Interviewer: What is the target?

Designer: It is an SCP2 sterol-binding domain-containing protein from Rubrobacter taiwanensis, possibly just one domain of it. The site is a methionine-rich stretch near the C-terminus, mostly helical, with adjoining loops and a little strand.

Interviewer: The target sequence is: MKTDNVSRYKPGTGGSVSRYGSAAEYFDHISRNLDPERARGIKGTYLFDISGAGKWTADFRDGEVTIEEGETKEPECTIMAGEEDWLRLVSGELDPMSATMSGKLRMKGDMSKAMQLQKIL

The starting binder is an antibody Fv: VH: QVQLLQSGAELVRPGSSVKISCKASGYTFTNFMMHWVKQRPGQGLEWIGQILLGTGDAHYNGNFRDKATLTADKSSSTAYMHLSSLTSEDSAVYFCARGTERPPGFEYWGQGTLVTVSA VL: DIQMTQSPASLSVSVGETVTITCRASENAGKYLIWYQQKQGKSPQLLVYATSKLADGVPSRFSGSGSGTQYSLKINSLQSEDFGSYYCQHMSFFTSTFGAGTKLEIK

Modelled complex:
């Protein structure tokens, strides 16, 4: 059964996406508005396990992405973070390496897939 | 203040093993990575691997995957490195080092543990 | 794995001189290029992180720069306490690679 967690929020900032209100809002936005240049070189199936928010399965295809709520496929790489830390990561407020060093960003599975994400975080 | 205190020097025979400890103190740092670094006499630094203290998740330099095993005891804030099947090539000073959120580099280092493998 | 080629391997200089140490990466190293100083018999100390940011307490005569595959550490007006070994390091999420080091000696 699909959840009623489909976001109807749209960013009202005239194209600015510097901070999202929730992980669900982030993944909904990216599913529709991925910048192909930012996603260049990312391929494969990722699970984003965002504690306090939920899980999202993302299939990256070198500049394109398909995102579904939940764990819908066997992931090649799993990315784990708390919701607040995730929002700080995707806004640029939290440095990815600093997050890794402090355990706020964790990754498991295919190391080459994890390294692809390092390029855009 | 953060301190990393390593176990004392080891003199061991070829073919044996050794376990080095690194006790963190000063602040409680769950979820921080601990790194291990090798330095043979008169030579440079070589990264061995990393372990997340809170989970025990570890990653290794491929050259050390069959040599080193990293573990952690969260309750005592102590990281361990086990070195197996020792040879003279393993004679070195071994450091533990700890990253921080700010800065992301290795800001804190243990004093080093000298391992001497007598051939 | 990214390889870090550090040069020179050693350098003999006088107090007051300006020194440049370089690291070449086998591929784009990004922004996680780090420099350490190590005095003989001591643990390494963090000097520069994120290519160009000085760690706390590091004198302003040190500076880091670079991008892509080429990175440098510069020491202006060398002081007697600056002699020792210097290492660059590249960090990624799962691995780290040190350069071979540069020994800085008194001429």
């Amino acid at each position: 059964m699909k959840t009623d967690n489909v976001s109807r929020y749209k960013p009202g900032t005239g194209g600015s996406v510097s901070r999202y209100g929730s992980a669900a809002e982030y993944f909904d936005h990216i599913s529709r508005n991925l910048d192909p240049e930012r996603a260049r070189g990312i391929k494969g199936t990722y699970l984003f396990d965002i504690s306090g928010a939920g899980k999202w399965t993302a299939d990256f295809r070198d500049g394109e992405v398909t995102i579904e709520e939940g764990e819908t496929k066997e992931p090649e790489c799993t990315i784990m973070a708390g919701e607040e830390d995730w929002l700080r990561l995707v806004s640029g407020e939290l440095d990815p390496m600093s997050a890794t060093m402090s355990g706020k960003l964790r990754m498991k599975g295919d190391m080459s897939k994890a390294m692809q994400l390092q390029k855009i975080l | 203040q953060v301190q990393l205190l390593q176990s004392g020097a080891e003199l061991v025979r070829p073919g044996s093993s050794v376990k080095i400890s690194c006790k963190a103190s000063g602040y409680t740092f769950t979820n921080f990575m601990m790194h291990w670094v090798k330095q043979r006499p008169g030579q440079g630094l070589e990264w061995i691997g990393q372990i997340l203290l809170g989970t025990g998740d570890a990653h290794y330099n491929g050259n050390f995957r069959d040599k080193a095993t990293l573990t952690a005891d969260k309750s005592s804030s102590t990281a361990y490195m086990h070195l197996s099947s020792l040879t003279s090539e393993d004679s070195a000073v071994y450091f533990c080092a700890r990253g921080t959120e700010r800065p992301p580099g290795f800001e804190y280092w243990g004093q080093g543990t000298l391992v001497t493998v007598s051939a | 794995d990214i390889q870090m080629t550090q040069s020179p391997a050693s350098l003999s200089v006088s107090v007051g001189e300006t020194v440049t140490i370089t690291c070449r990466a086998s591929e784009n190293a990004g922004k996680y290029l780090i420099w350490y100083q190590q005095k003989q018999g001591k643990s390494p100390q963090l000097l520069v992180y994120a290519t160009s940011k000085l760690a706390d307490g590091v004198p302003s005569r040190f500076s880091g720069s670079g991008s892509g595959t080429q990175y440098s550490l510069k020491i202006n007006s060398l002081q007697s306490e600056d002699f020792g070994s210097y290492y660059c390091q590249h960090m990624s999420f799962f691995t780290s690679t040190f350069g071979a080091g540069t020994k800085l000696e008194i001429k």

How should we read the comparisons?

Designer: Every structure here is computed, and every binding outcome is inferred from those models rather than measured. Each design is compared with the reference, the best so far. H: and L: mark the antibody's heavy and light chains, numbered sequentially, while target residues have no prefix.

Interviewer: What does L:Y32R/L:S92G do to the starting design?

Designer: Predicted affinity decreases sharply. In the reference, L:Y32 in CDR-L1 hydrogen-bonds to D95 and lies against D95 and M97, while L:S92 in CDR-L3 touches M115. Arginine could in principle pair with aspartate, but the mutant has no reliable pose, so its contacts are unknown.

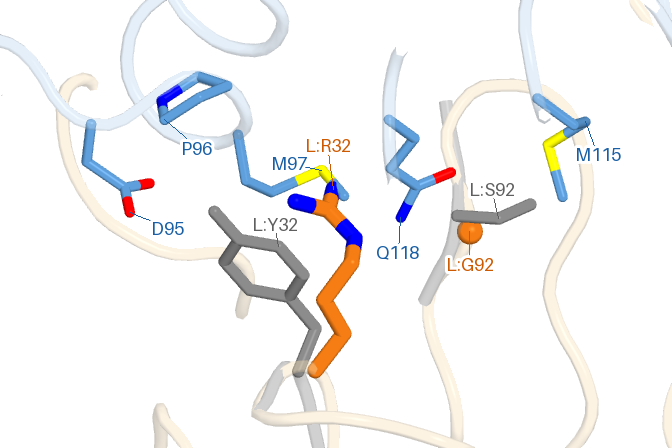
L:Y32R/L:S92G is overlaid on the reference pose near D95, M97 and M115, with old side chains gray, new ones orange and target residues blue. Each close-up shows one of several predicted models, with close polar atoms joined by dashes; the description keeps to bonds found in a majority of the models.

Interviewer: What about H:L52H/H:E101W?

Designer: This pair is predicted to impair binding severely. H:L52 in CDR-H2 rests against G103 and R106, and H:E101 in CDR-H3 makes a salt bridge with K104 and a backbone hydrogen bond to S98. Tryptophan cannot keep that charge pairing, a plausible cost, though the modelled complex is too uncertain to confirm it.

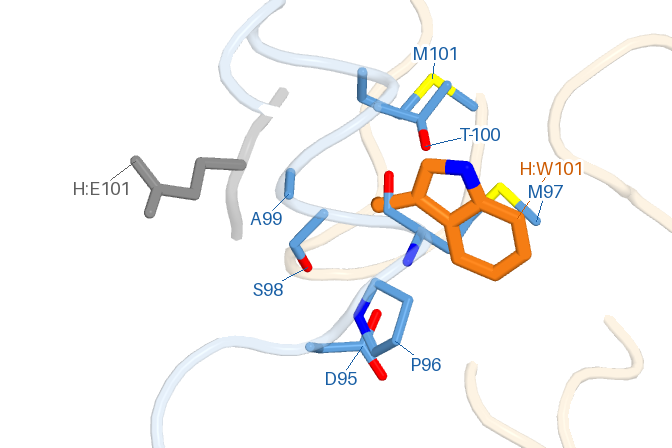
H:E101W is overlaid on the reference pose beside target residues D95 through M101.

Interviewer: And L:Y32L/L:F94W?

Designer: Predicted affinity decreases steeply, with no dependable pose. Leucine cannot make the hydrogen bond from L:Y32 to D95, and tryptophan adds bulk where L:F94, in CDR-L3, meets M107, M111 and A114. Either could matter.

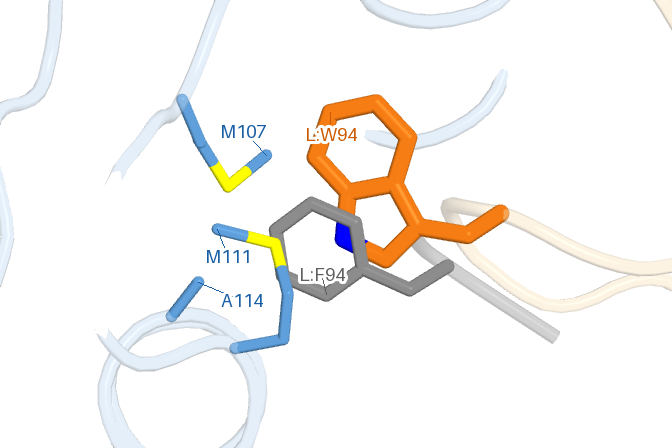
L:F94W is shown with M107, M111 and A114.

Interviewer: How does H:P103H/H:G105Y fare?

Designer: Predicted affinity increases, and this becomes the reference. Neither CDR-H3 position had a steady target contact. Now H:H103 makes a backbone hydrogen bond to S98, while H:E101 loses its own, and H:Y105 grazes M101. Replacing proline and glycine changes which shapes a loop can adopt, so CDR-H3 may sit more favorably, but I can't separate the mutations' contributions.

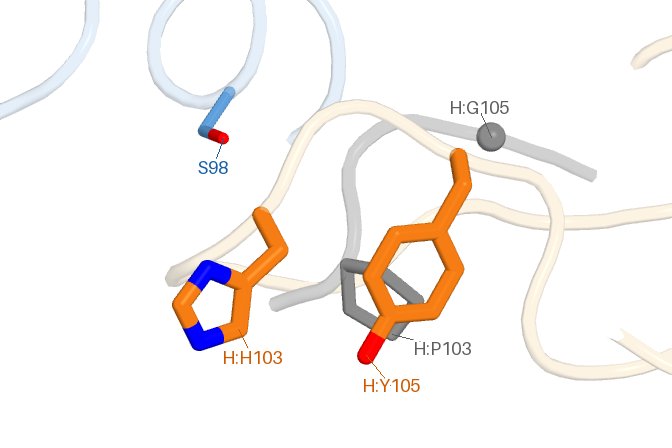
H:P103H/H:G105Y is shown with S98.

Interviewer: From there, what does H:L52D/H:F106Y do?

Designer: It is predicted to improve binding, so both mutations join the reference. Where leucine only leaned against R106, H:D52 forms a salt bridge, matching that arginine's positive charge. H:Y106 in CDR-H3 keeps the phenylalanine's contact with M101. Elsewhere, H:M33 gains contact with T100, H:H35 with M101 and H:T55 with R106. The salt bridge is an attractive explanation, though the tyrosine may contribute too.

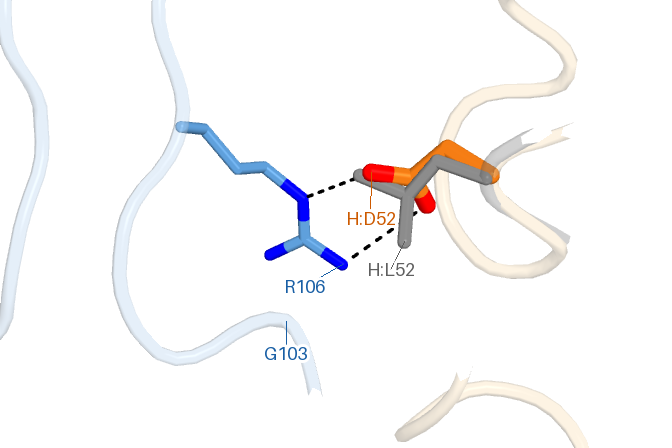
H:L52D is shown with G103 and R106.

Interviewer: What happens with H:F32L/H:M33N in CDR-H1?

Designer: There is a large decrease in predicted affinity. H:F32 sat against S102, whereas leucine only brushes M101 and S102. H:N33 retains the methionine's main-chain hydrogen bond and contact with M101, and trades packing against T100 for a hydrogen bond to its backbone. L:F94 also loses contact with M115. I infer that the added polar bond does not repay the lost packing.

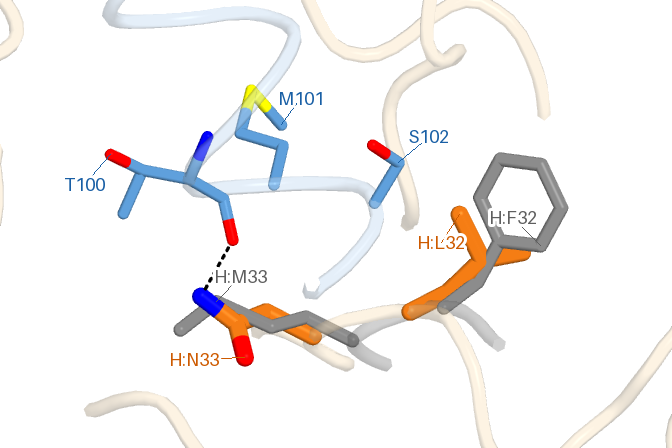
H:M33N/H:F32L is shown with T100, M101 and S102.

Interviewer: And H:Y105E/H:Y106F?

Designer: Binding is predicted to be greatly impaired. Both tyrosines touched M101, H:Y105 only lightly, and neither replacement holds a steady contact. H:N31 loses its main-chain hydrogen bond with G103, H:M33 leaves T100, and H:P104 shifts from D95 toward S98. Phenylalanine reached M101 in the starting design, so I suspect the glutamate, a charge beside a nonpolar methionine, but this pair doesn't isolate it.

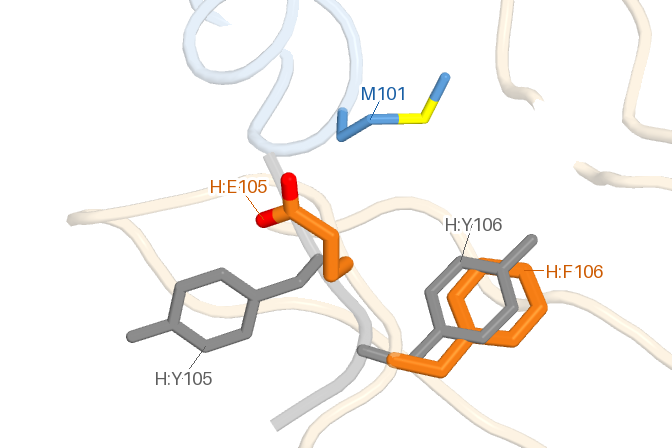
H:Y106F/H:Y105E is shown with M101.

Interviewer: What about H:D57E/H:A58T in CDR-H2?

Designer: Predicted affinity is essentially unchanged, and the reference stays. Neither original residue has a steady target contact. The longer H:E57 just reaches M107, H:T58 makes no lasting contact, and H:H59 loses touch with M111. These positions appear peripheral.

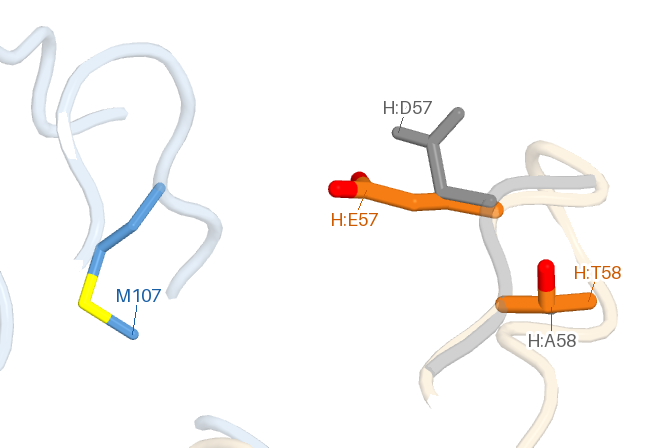
H:D57E/H:A58T is shown with M107.

Interviewer: How does H:F32V/L:F93I compare?

Designer: Predicted affinity decreases substantially. L:F93 in CDR-L3 spreads across P96, M97, T100, M107, M115 and Q118, while isoleucine keeps only M97, T100 and Q118. The pose shifts, with H:V32 meeting S102 and G103 and taking over the main-chain bond to M101 from H:M33. H:N31 and H:P104 now touch M101, but the bond from H:N31 to G103 and the contact of H:M33 with T100 disappear. Smaller, branched side chains probably cannot fill the space the rings did.

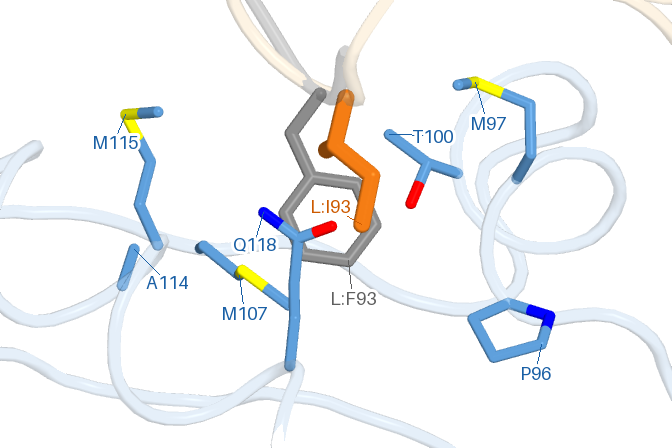
L:F93I is shown with P96, M97, T100, M107, M115 and Q118.

Interviewer: And L:Y32W/L:S92F?

Designer: These are predicted to impair binding heavily. Both enlarge side chains that already meet the target, L:Y32 at D95 and M97, and L:S92 at M115. Crowding is conceivable, but there is no trustworthy pose in which to check.

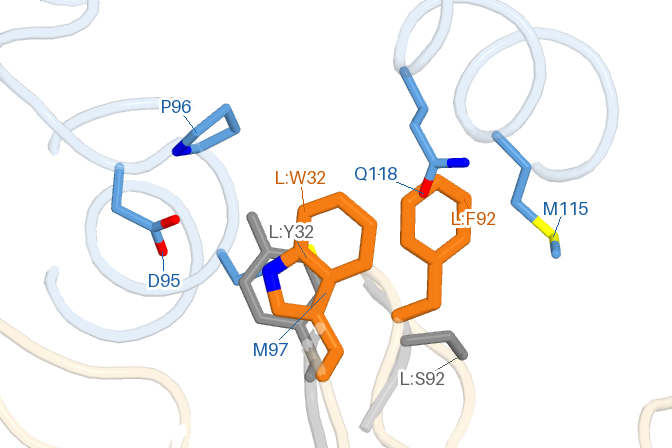
L:Y32W/L:S92F is shown with D95, M97 and M115.

Interviewer: What comes of H:F32T/H:E101R?

Designer: A large decrease in predicted affinity. Threonine removes the ring beside S102, and arginine replaces the acidic partner of K104 with a like charge. Repulsion would make chemical sense, although the mutant's placement is unresolved.

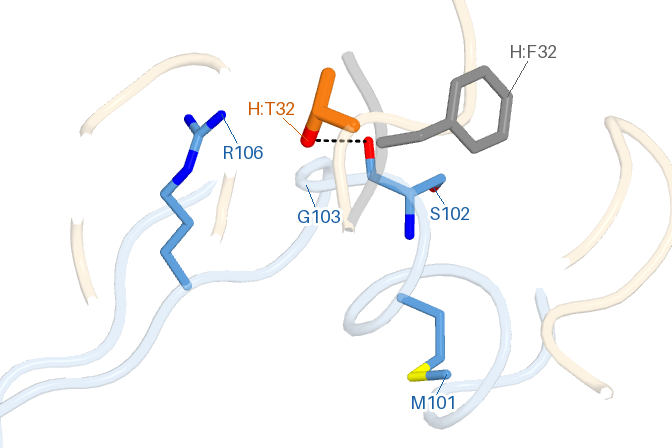
H:F32T is shown with M101, S102, G103 and R106.

Interviewer: What about H:T100L/L:Y32F?

Designer: Predicted affinity decreases drastically, and no clear pose emerges. H:T100 in CDR-H3 only skims S98 and S102, so leucine puts a larger, nonpolar group near polar residues. L:F32 lacks the hydroxyl for bonding to D95. Which matters more remains open.

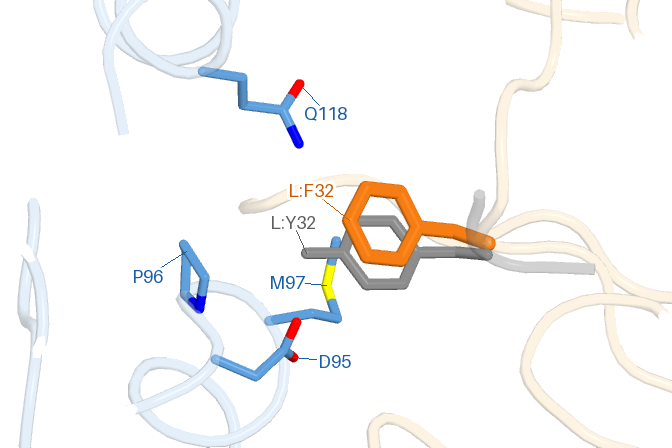
L:Y32F is shown with D95, P96, M97 and Q118.

Interviewer: And H:N31S/L:F94W?

Designer: This design is predicted to impair binding. In CDR-H1, H:S31 loses the asparagine's main-chain hydrogen bond with G103 and only lightly touches M101, S102 and G103. L:W94 meets the same M107, M111, A114 and M115 as phenylalanine, so the larger ring reaches nothing new. The lost bond is the visible cost, but tryptophan may also fit less well.

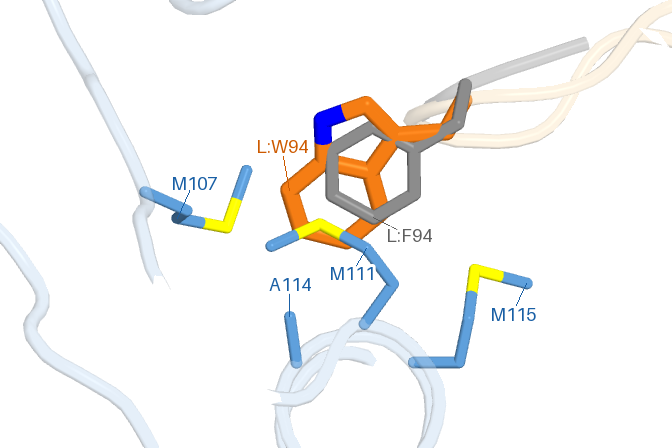
L:F94W is shown with M107, M111, A114 and M115.

Interviewer: How does H:F32W/L:Y32F do?

Designer: Predicted affinity decreases. H:W32 keeps S102 and adds M101, and H:T30 gains a backbone hydrogen bond to R106. However, L:F32 loses both the hydrogen bond and the packing with D95, retaining only M97. L:M91 also parts from M97, and L:S92 from M115. The light chain's losses seem to outweigh the heavy chain's gains.

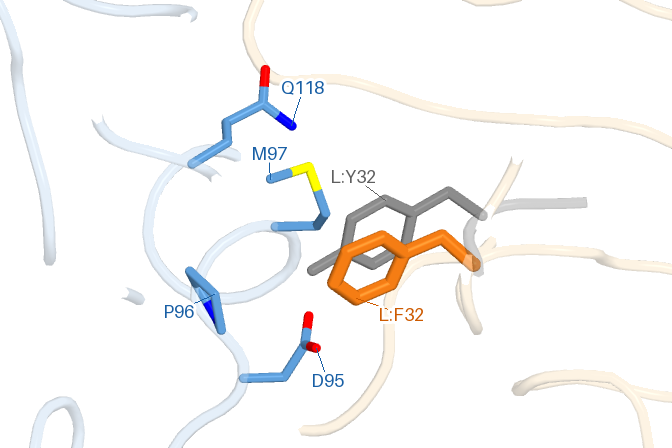
L:Y32F is shown with D95, P96, M97 and Q118.

Interviewer: What does H:H103Y/L:M91F do?

Designer: It is predicted to impair binding severely. H:Y103 preserves the backbone hydrogen bond to S98, and L:F91 in CDR-L3 meets M97 and M101 just as methionine did. Elsewhere, H:N31 loses its bond with G103 and H:P104 its contact with D95. Bulkier rings may displace neighboring loops, but the contacts hardly explain so large an effect.

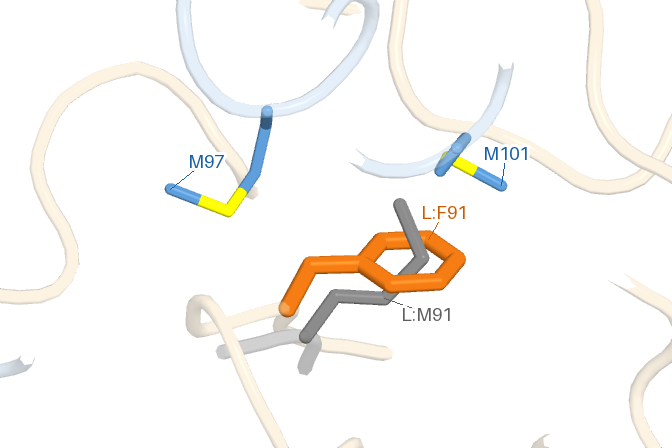
L:M91F is shown with M97 and M101.

Interviewer: And H:P104T/L:Y32W?

Designer: Predicted affinity decreases. H:P104 in CDR-H3 lay against D95 and M97, whereas threonine hydrogen-bonds to D95 and the S98 backbone and touches M97 and M101. L:W32 keeps the tyrosine's contacts, including a hydrogen bond to D95, and adds P96 and Q118. H:T30 gains a backbone bond to R106, while H:T55 leaves R106 and H:H103 loses its bond to S98. The many added contacts leave this outcome unexplained, though proline's rigidity may help shape the loop.

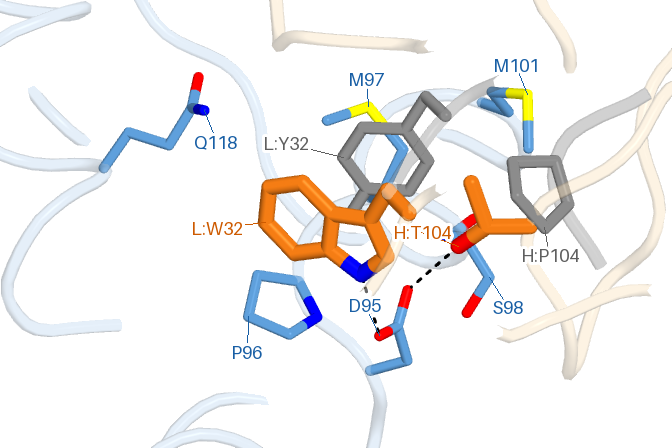
L:Y32W/H:P104T is shown with D95, P96, M97, S98, M101 and Q118.

Interviewer: Which design is best overall?

Designer: The one carrying H:L52D/H:P103H/H:G105Y/H:F106Y, with the light chain unchanged. Its predicted affinity is greatly increased over the start, and confidence in the modelled interface is moderate.

Its sequence is: VH: QVQLLQSGAELVRPGSSVKISCKASGYTFTNFMMHWVKQRPGQGLEWIGQIDLGTGDAHYNGNFRDKATLTADKSSSTAYMHLSSLTSEDSAVYFCARGTERHPYYEYWGQGTLVTVSA VL: DIQMTQSPASLSVSVGETVTITCRASENAGKYLIWYQQKQGKSPQLLVYATSKLADGVPSRFSGSGSGTQYSLKINSLQSEDFGSYYCQHMSFFTSTFGAGTKLEIK

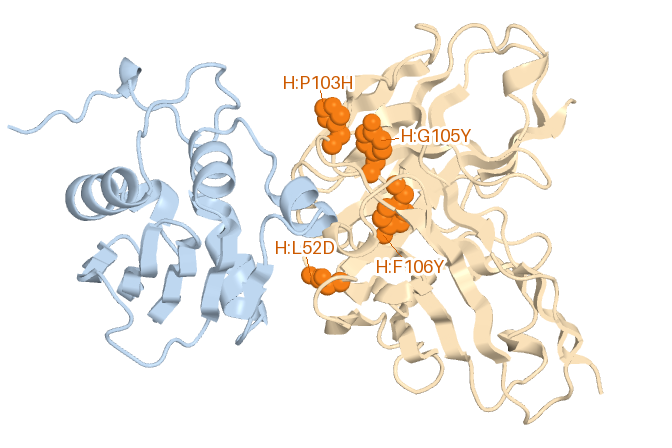
The whole final complex is shown with the target pale blue, the binder pale orange and side chains that differ from the start as orange spheres.

Interviewer: So what does this target want from a binder?

Designer: The predictions favor nonpolar and aromatic cover for its methionines. That means L:F93 and L:F94 over the patch around M107 and M115, L:M91 across M97 and M101, and H:M33, H:H35 and H:Y106 around M101. They also favor acidic H:D52 and H:E101 opposite R106 and K104, tyrosine at L:32 bonding to D95, and phenylalanine at H:32 beside S102. Backbone hydrogen bonds complete the fit, from H:N31 to G103, H:M33 to M101, and H:R102 and H:H103 to S98, with H:P104 and H:Y105 alongside.

Because mutations came in pairs, individual preferences remain inferences. Still, the predictions argue against shrinking the rings at H:32 and L:93, adding bulk in CDR-L3, replacing L:Y32, removing the acid facing K104 or putting a charge at H:105. Extra contacts alone are no reason to expect tighter binding.